The target was the RNA-binding protein KhpA.

Target sequence: MLKDLVEYVAKSLVDVPEAVEVKEIEGEQTTVIELKVAKEDLGKVIGRQGRTARALRTILGAASTKAQKRAVLEILE

Starting antibody Fv, with heavy (HC) and light (LC) chains each numbered sequentially: VH: DVQLKQSGSSLVQPSQSLSVTCTVSGFFLDFYSVHWVRQSPGKGLEWLGVIQSNGNTYYNAAFISRLSITKDNSKSQVFFKMNSLQARDTAIYYCARGYSVGPGGSFMEYWGQGTSVTVSS VL: DIQVTQTPSSLSASLGGKVTITCKTSQDADIFIAWYQHKPGKGPRLLIHYVSKLQPGIPSRFSGSGSGRDYSFSISNLEPEDIATYYCLQYNSRFTFGGGTKLEIK

Folding the sequences together gives this model.
Amino acid sequence: MLKDLVEYVAKSLVDVPEAVEVKEIEGEQTTVIELKVAKEDLGKVIGRQGRTARALRTILGAASTKAQKRAVLEILE
Amino acid sequence: DVQLKQSGSSLVQPSQSLSVTCTVSGFFLDFYSVHWVRQSPGKGLEWLGVIQSNGNTYYNAAFISRLSITKDNSKSQVFFKMNSLQARDTAIYYCARGYSVGPGGSFMEYWGQGTSVTVSS
Amino acid sequence: DIQVTQTPSSLSASLGGKVTITCKTSQDADIFIAWYQHKPGKGPRLLIHYVSKLQPGIPSRFSGSGSGRDYSFSISNLEPEDIATYYCLQYNSRFTFGGGTKLEIK
């Protein structure tokens, strides 16, 4: 669910969607979503002043409330 | 190729200030956080603070009154300043890049070579 | 703030042996534990993050485990190059290093 959400949004934002990789790492109280994109696409996922990444984290926070777990988004190149 | 290169070793008199410049390459400060950590014989590694990609700073409470971290993204430089040094501040000071992109940046992944600082009378 | 207690403060072990280092946290650290190796004259080297995930290029004889407030790090088949000081880091809330463990090999 969270992985698929992040993957879909990321592929819609980037120039190299085939380089998008998403992993879920489950802790007891936290789900970490690792989003890897091509180096040239970092700016598209982060957005000016980080606002695109912040919006993604807000959506993940809202979506993770149902599971009673914190969601953490890590963006990697 | 990610690199963090620090300004050289310093001999500092008590009560004086320390300034260390961390010059980075292989990544942009617009995207990554940079941490400062020191290693001293008495306490090992201590996290001092971080400047996030957006310019926000967070400091270890024990150092917040005398520590300032700033940066210039266009020059790929991070500036560490600590005031009122005493003998207990003798340590090797490191800058380090966060693991992930964005303001948080997470734990330290790539490290500078270290700047040895000796505080003497 | 999360306090971290790392034990032991020093270890001495034989080549080919195994050592285990423990970190205890004052609050849940969840999966946010990393382990570093620090040798004189060099910057710290990240070995493990997310409790047990090895960094690329780190041999599988290094391992980590734990959850909640109790975490362990082990080195098996000790080699001379493993002489170093080892630190855990909690990064669930801010950043706190353990006090370190100095490893010597006889």

All structures and effects on binding here are predictions, drawn from how a computer model rated each interface, and none was measured.

The first variant was HC V101A, in CDR-H3. The valine had packed against target L42, I46 and I75, with a backbone hydrogen bond to I75. This variant scored above the starting design and became the reference, the design to beat. Alanine kept the backbone bond, while HC P103 gained contacts with target G50, A53 and R57. The smaller side chain may have let the loop settle differently.

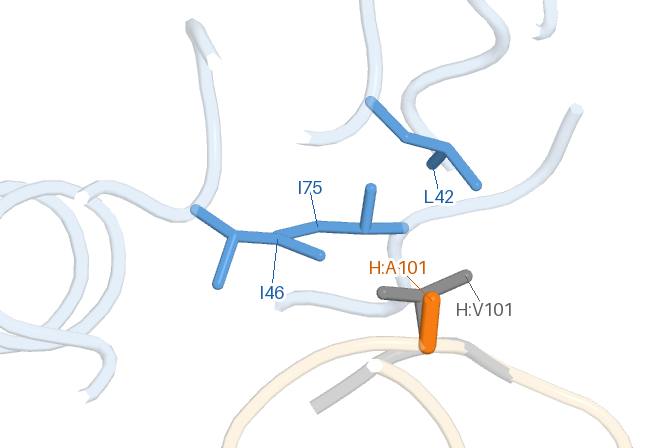
HC V101A near target L42, I46 and I75, with the old side chain gray, the new one orange and target residues blue. Each close-up shows one of several predicted models, with close polar atoms joined by dashes; a bond that most other predictions lack is treated as absent in the text.

Next came HC S53L, N54D and P103G. In CDR-H2, S53 had made no stable contact and N54 had grazed target R54; P103 had lain against target G50, A53 and R57. The combination scored above the reference and replaced it. HC D54 formed a salt bridge with target R54, HC L53 brushed target I46, Q49 and G50, and the backbone bond to target R57 passed from HC 103 to G102. Charge pairing plausibly helped, although no substitution was tested alone.

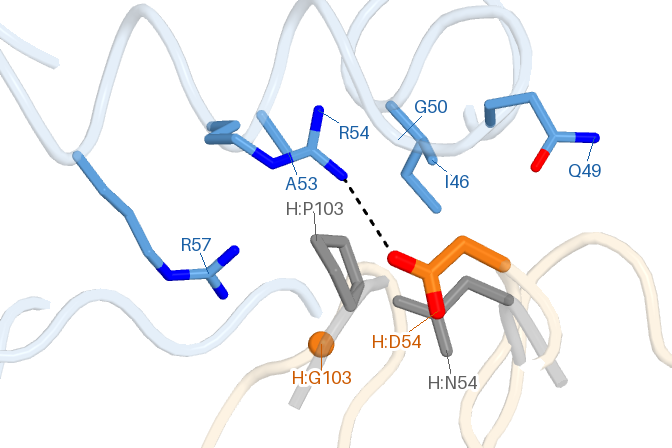
HC P103G and N54D with target G50, A53, R54 and R57.

HC F31V, Y99T and G104T followed. F31, in CDR-H1, had covered target L42, G43 and I46; Y99 had hydrogen-bonded to target E34 and packed against L76; G104 had skimmed target R57, L73 and E74. The result fell below the reference. HC V31 retained only I46 and HC T99 made just glancing contacts. Losing two aromatic rings probably outweighed the gains, which included HC T104 packing against target R57.

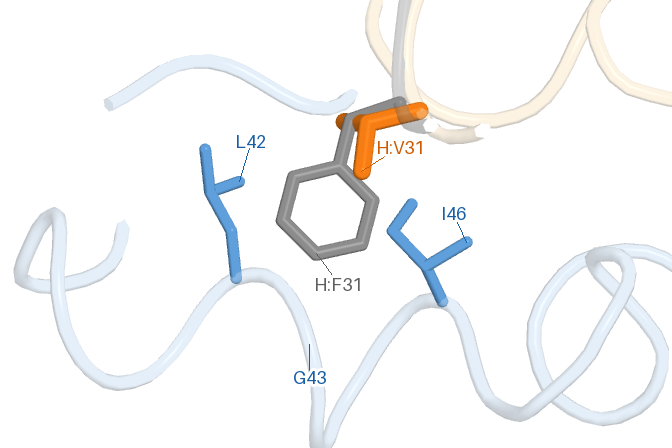
HC F31V beside target L42, G43 and I46.

HC G104N changed that same lightly touching glycine on its own. It scored about level with the reference. Asparagine found no lasting partner. The HC G102 bond to target R57 and the LC K53 salt bridge to target E34 disappeared, perhaps offset by new packing from HC L53 and Y99.

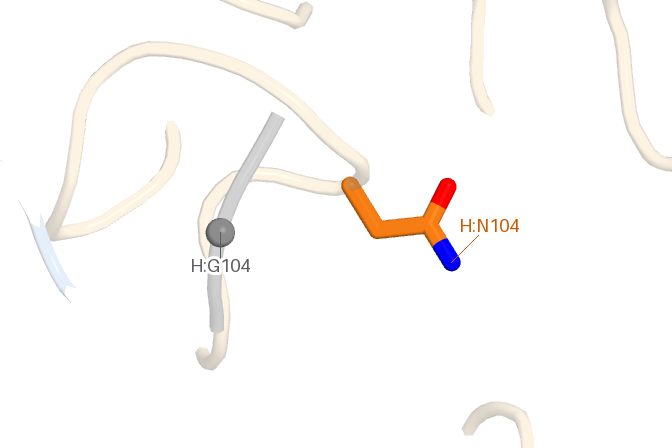
HC G104N, with the old binder overlaid on the new pose and no target residue near enough to draw.

Another variant combined HC F31L with LC D28Y and Y50H. HC F31 had rested on the helical patch at target L42. LC D28, in CDR-L1, had hydrogen-bonded to target Q29, and LC Y50, in CDR-L2, had packed against target I25, V32 and E34, also hydrogen-bonding to E34. The score was essentially unchanged. HC L31 still reached L42 and I46, LC H50 still covered I25 and V32, and LC Y28 engaged target E28 and Q29. Preserved packing may explain the tolerance.

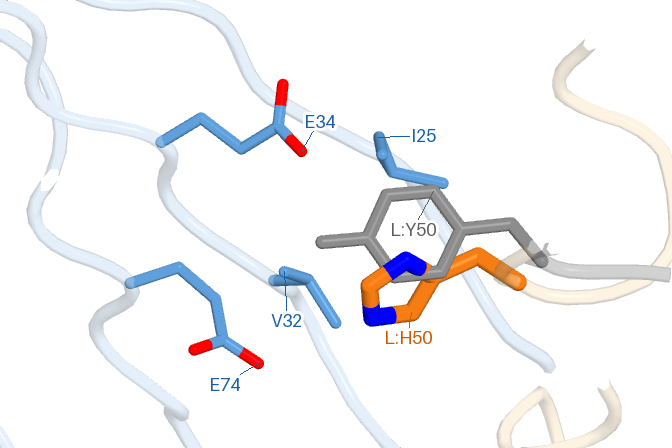
LC Y50H with target I25, V32, E34 and E74.

LC D28T, tried alone, replaced the aspartate bonded to target Q29. It landed roughly even with the reference. Threonine only brushed target E28 and Q29, suggesting that this hydrogen bond contributed little.

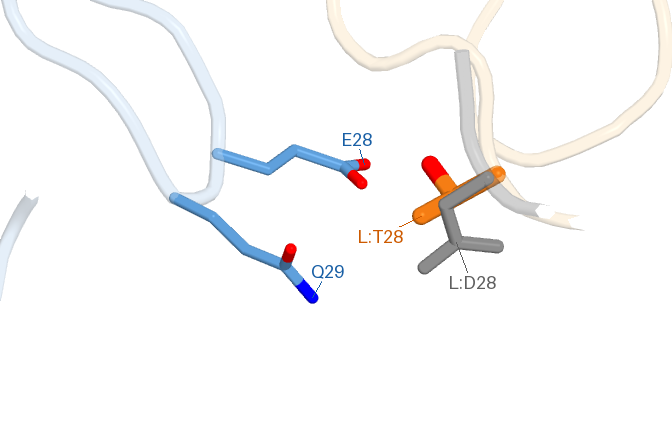
LC D28T next to target E28 and Q29.

HC D54Q, G102L and G104R were then made together. D54 had paired with target R54, the G102 backbone had bonded to target R57, and G104 had sat loosely nearby. This variant scored below the reference. HC Q54 lost the salt bridge, HC L102 traded its hydrogen bond for packing against target R57, L73 and I75, and HC R104 had no stable partner. The missing charge pair or a less flexible loop could have been responsible.

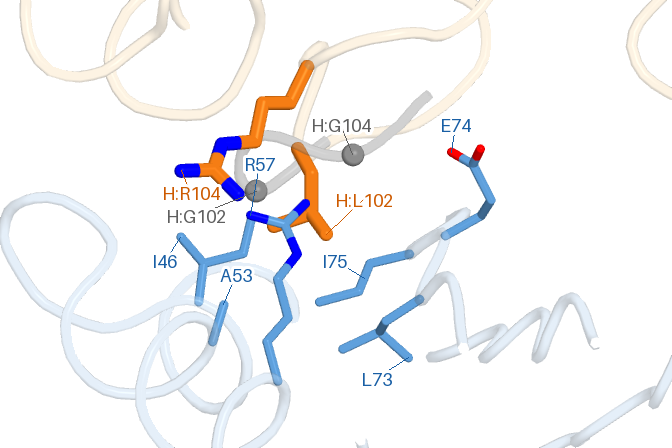
HC G102L and G104R near target R57, L73, E74 and I75.

HC G26E was combined with LC D28Y and Y50D. The HC G26 backbone had bonded to target K39, LC D28 to target Q29, and LC Y50 had lain across the strands at target I25, V32 and E34. The score dropped far below the reference. HC E26 made no lasting contact, and LC Y28 behaved as before. LC D50 lost the ring's packing and put a negative charge beside target E34, making it the likeliest cause.

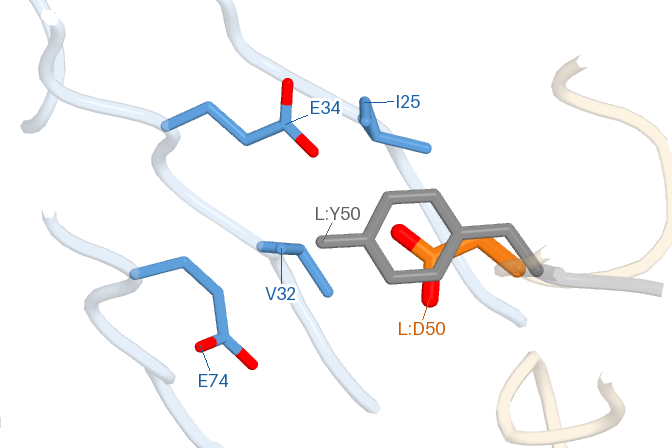
LC Y50D with target I25, V32, E34 and E74.

The next set was HC S100E with LC D30N and Y50F. HC S100 had hydrogen-bonded to target E74, LC D30 to the backbone of target E28, Q29 and T30, and LC Y50 to target E34. This variant came in far below the reference. HC E100 gained a salt bridge to target R57 but lay against the acidic E74. LC N30 bonded only to T30, LC F50 lacked the hydroxyl for E34, and HC Y99 also lost its E34 bond. The combined loss of polar contacts probably mattered.

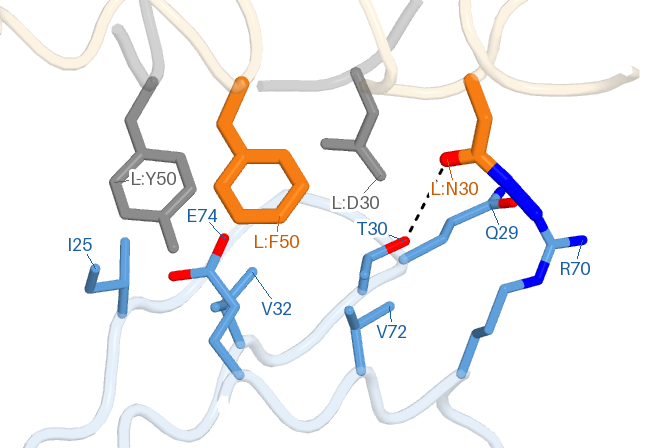
LC Y50F and D30N with target I25, Q29, T30, V32 and E74.

HC G105N altered a CDR-H3 glycine that had grazed target E74. The score stayed close to the reference. Asparagine touched E74 just as lightly, consistent with a peripheral position.

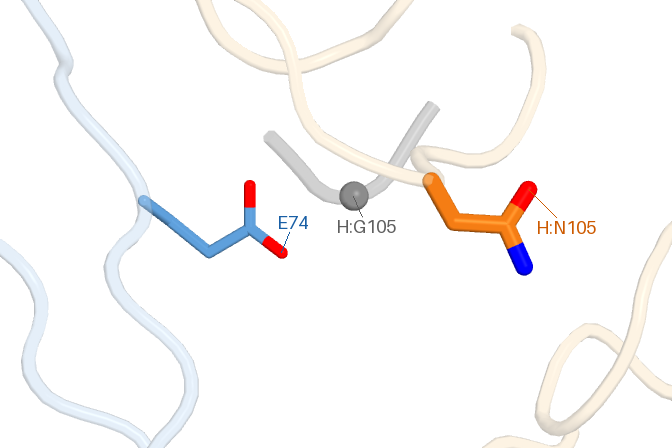
HC G105N beside target E74.

HC G26Y placed a ring on the CDR-H1 residue whose backbone had bonded to target K39. It scored on a par with the reference. The bond gave way to a faint contact, so it was apparently dispensable.

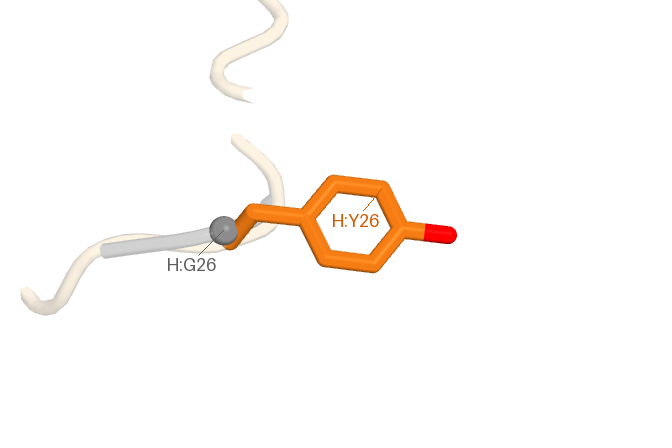
HC G26Y, with no target residue near enough to draw.

HC L53I exchanged the leucine brushing target I46, Q49 and G50 for its isomer. The two designs scored about the same. Isoleucine made the same light contacts, probably too loose for branching to matter.

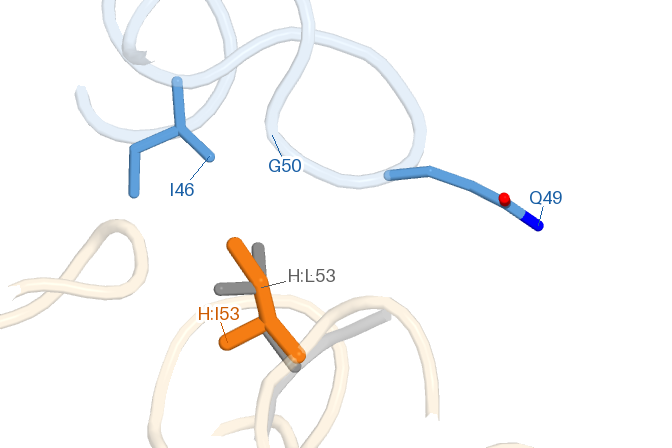
HC L53I with target I46, Q49 and G50.

HC G26E was then tested singly, again replacing the glycine bonded to target K39. It roughly matched the reference. Glutamate merely grazed the lysine, with no salt bridge. This strengthened the suspicion that LC Y50D had driven the earlier large drop.

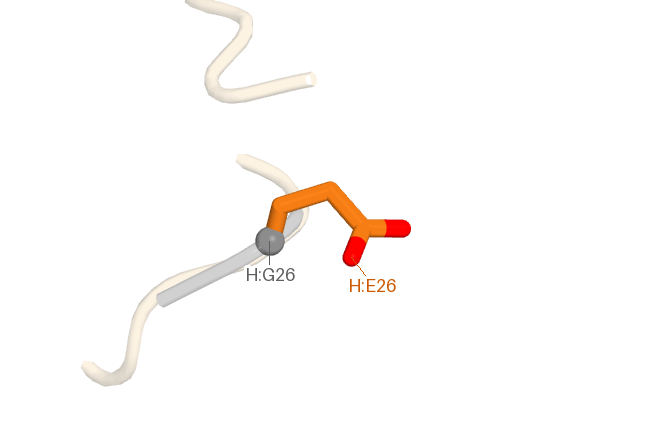
HC G26E, without any target residue in drawing range.

HC S100K and G102F came with LC D28L. The original residues had hydrogen-bonded to target E74, R57 and Q29, respectively. The variant scored far below the reference, and all three bonds were gone. HC K100 packed against E74 without forming a salt bridge, LC L28 rested on Q29, and HC F102 spread over target A53, R54, R57, L73 and I75. Since LC 28 had tolerated other changes, bulk in CDR-H3 was the likelier problem.

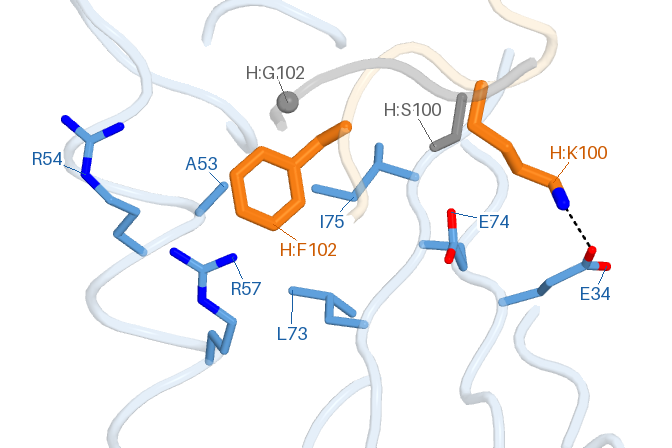
HC G102F and S100K with target A53, R54, R57, L73, E74 and I75.

HC D54E lengthened the acid paired with target R54. The score hardly moved from the reference. Glutamate kept the salt bridge, suggesting that charge mattered more than length.

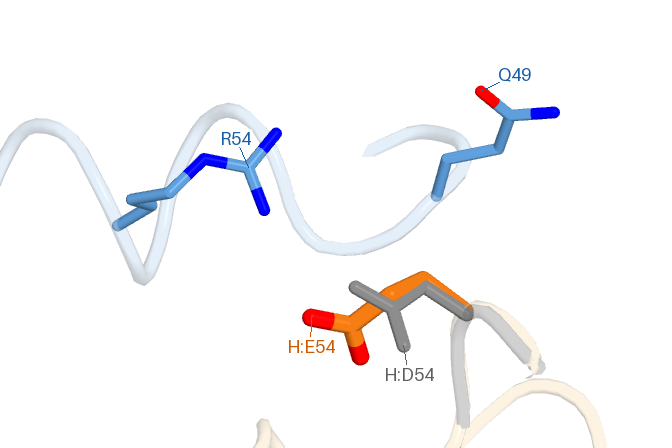
HC D54E near target Q49 and R54.

LC I31E replaced a CDR-L1 isoleucine packed against target V32. It scored below the reference. Glutamate hydrogen-bonded to target T30 and the E28 backbone, but left V32 and sat near the negative charge of E28. LC D30 also lost its bonds to the E28 and Q29 backbone. Repulsion and lost packing probably outweighed the new bonds.

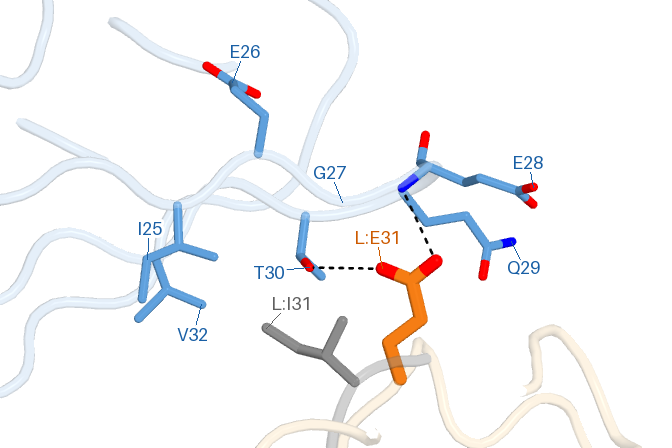
LC I31E with target G27, E28, T30 and V32.

HC Y99K, S100A and G103A all lay in CDR-H3. Y99 had engaged target E34 and L76, S100 had bonded to target E74, and G103 had skimmed target R57. Together they scored below the reference. HC K99 formed a salt bridge with E74 and HC A100 packed against target I75, but the backbone bonds from HC A101 to I75 and HC G102 to R57 vanished. One new charge pair apparently could not make up for the loop's lost hydrogen bonds.

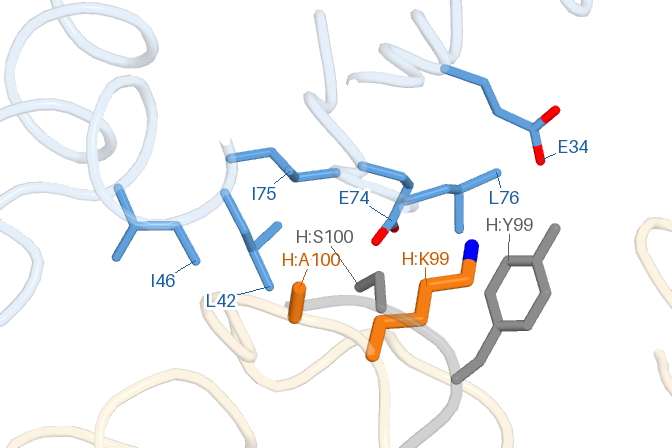
HC S100A and Y99K with target E34, E74, I75 and L76.

The best design therefore carried HC S53L, N54D, V101A and P103G. It scored far above the starting design, with a confidently predicted interface.

Final sequences: VH: DVQLKQSGSSLVQPSQSLSVTCTVSGFFLDFYSVHWVRQSPGKGLEWLGVIQLDGNTYYNAAFISRLSITKDNSKSQVFFKMNSLQARDTAIYYCARGYSAGGGGSFMEYWGQGTSVTVSS VL: DIQVTQTPSSLSASLGGKVTITCKTSQDADIFIAWYQHKPGKGPRLLIHYVSKLQPGIPSRFSGSGSGRDYSFSISNLEPEDIATYYCLQYNSRFTFGGGTKLEIK

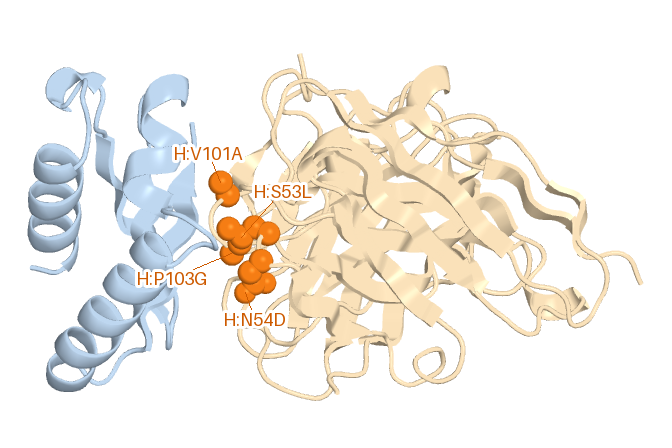
The final complex, with the target pale blue, the binder pale orange and side chains that differ from the start as orange spheres.

The predictions favored a compact CDR-H3: serine at HC 100 bonding to target E74, alanine at HC 101 pairing its backbone with target I75, and glycine at HC 102 and 103 near target R57. Around it, they favored a large hydrophobic residue at HC 31 for target L42 and I46, tyrosine at HC 99 for target E34 and L76, and either acid at HC 54 for target R54.

On the light chain, they favored isoleucine at LC 31 against target V32, a tyrosine or histidine ring at LC 50 covering target I25 and V32, and aspartate at LC 30 holding the target's E28–T30 backbone. HC 26, HC 105 and LC 28 appeared permissive. The changes to avoid were acids facing target E28, E34 or E74 and bulky residues at HC 100 or 102, although most of that evidence came from combined substitutions.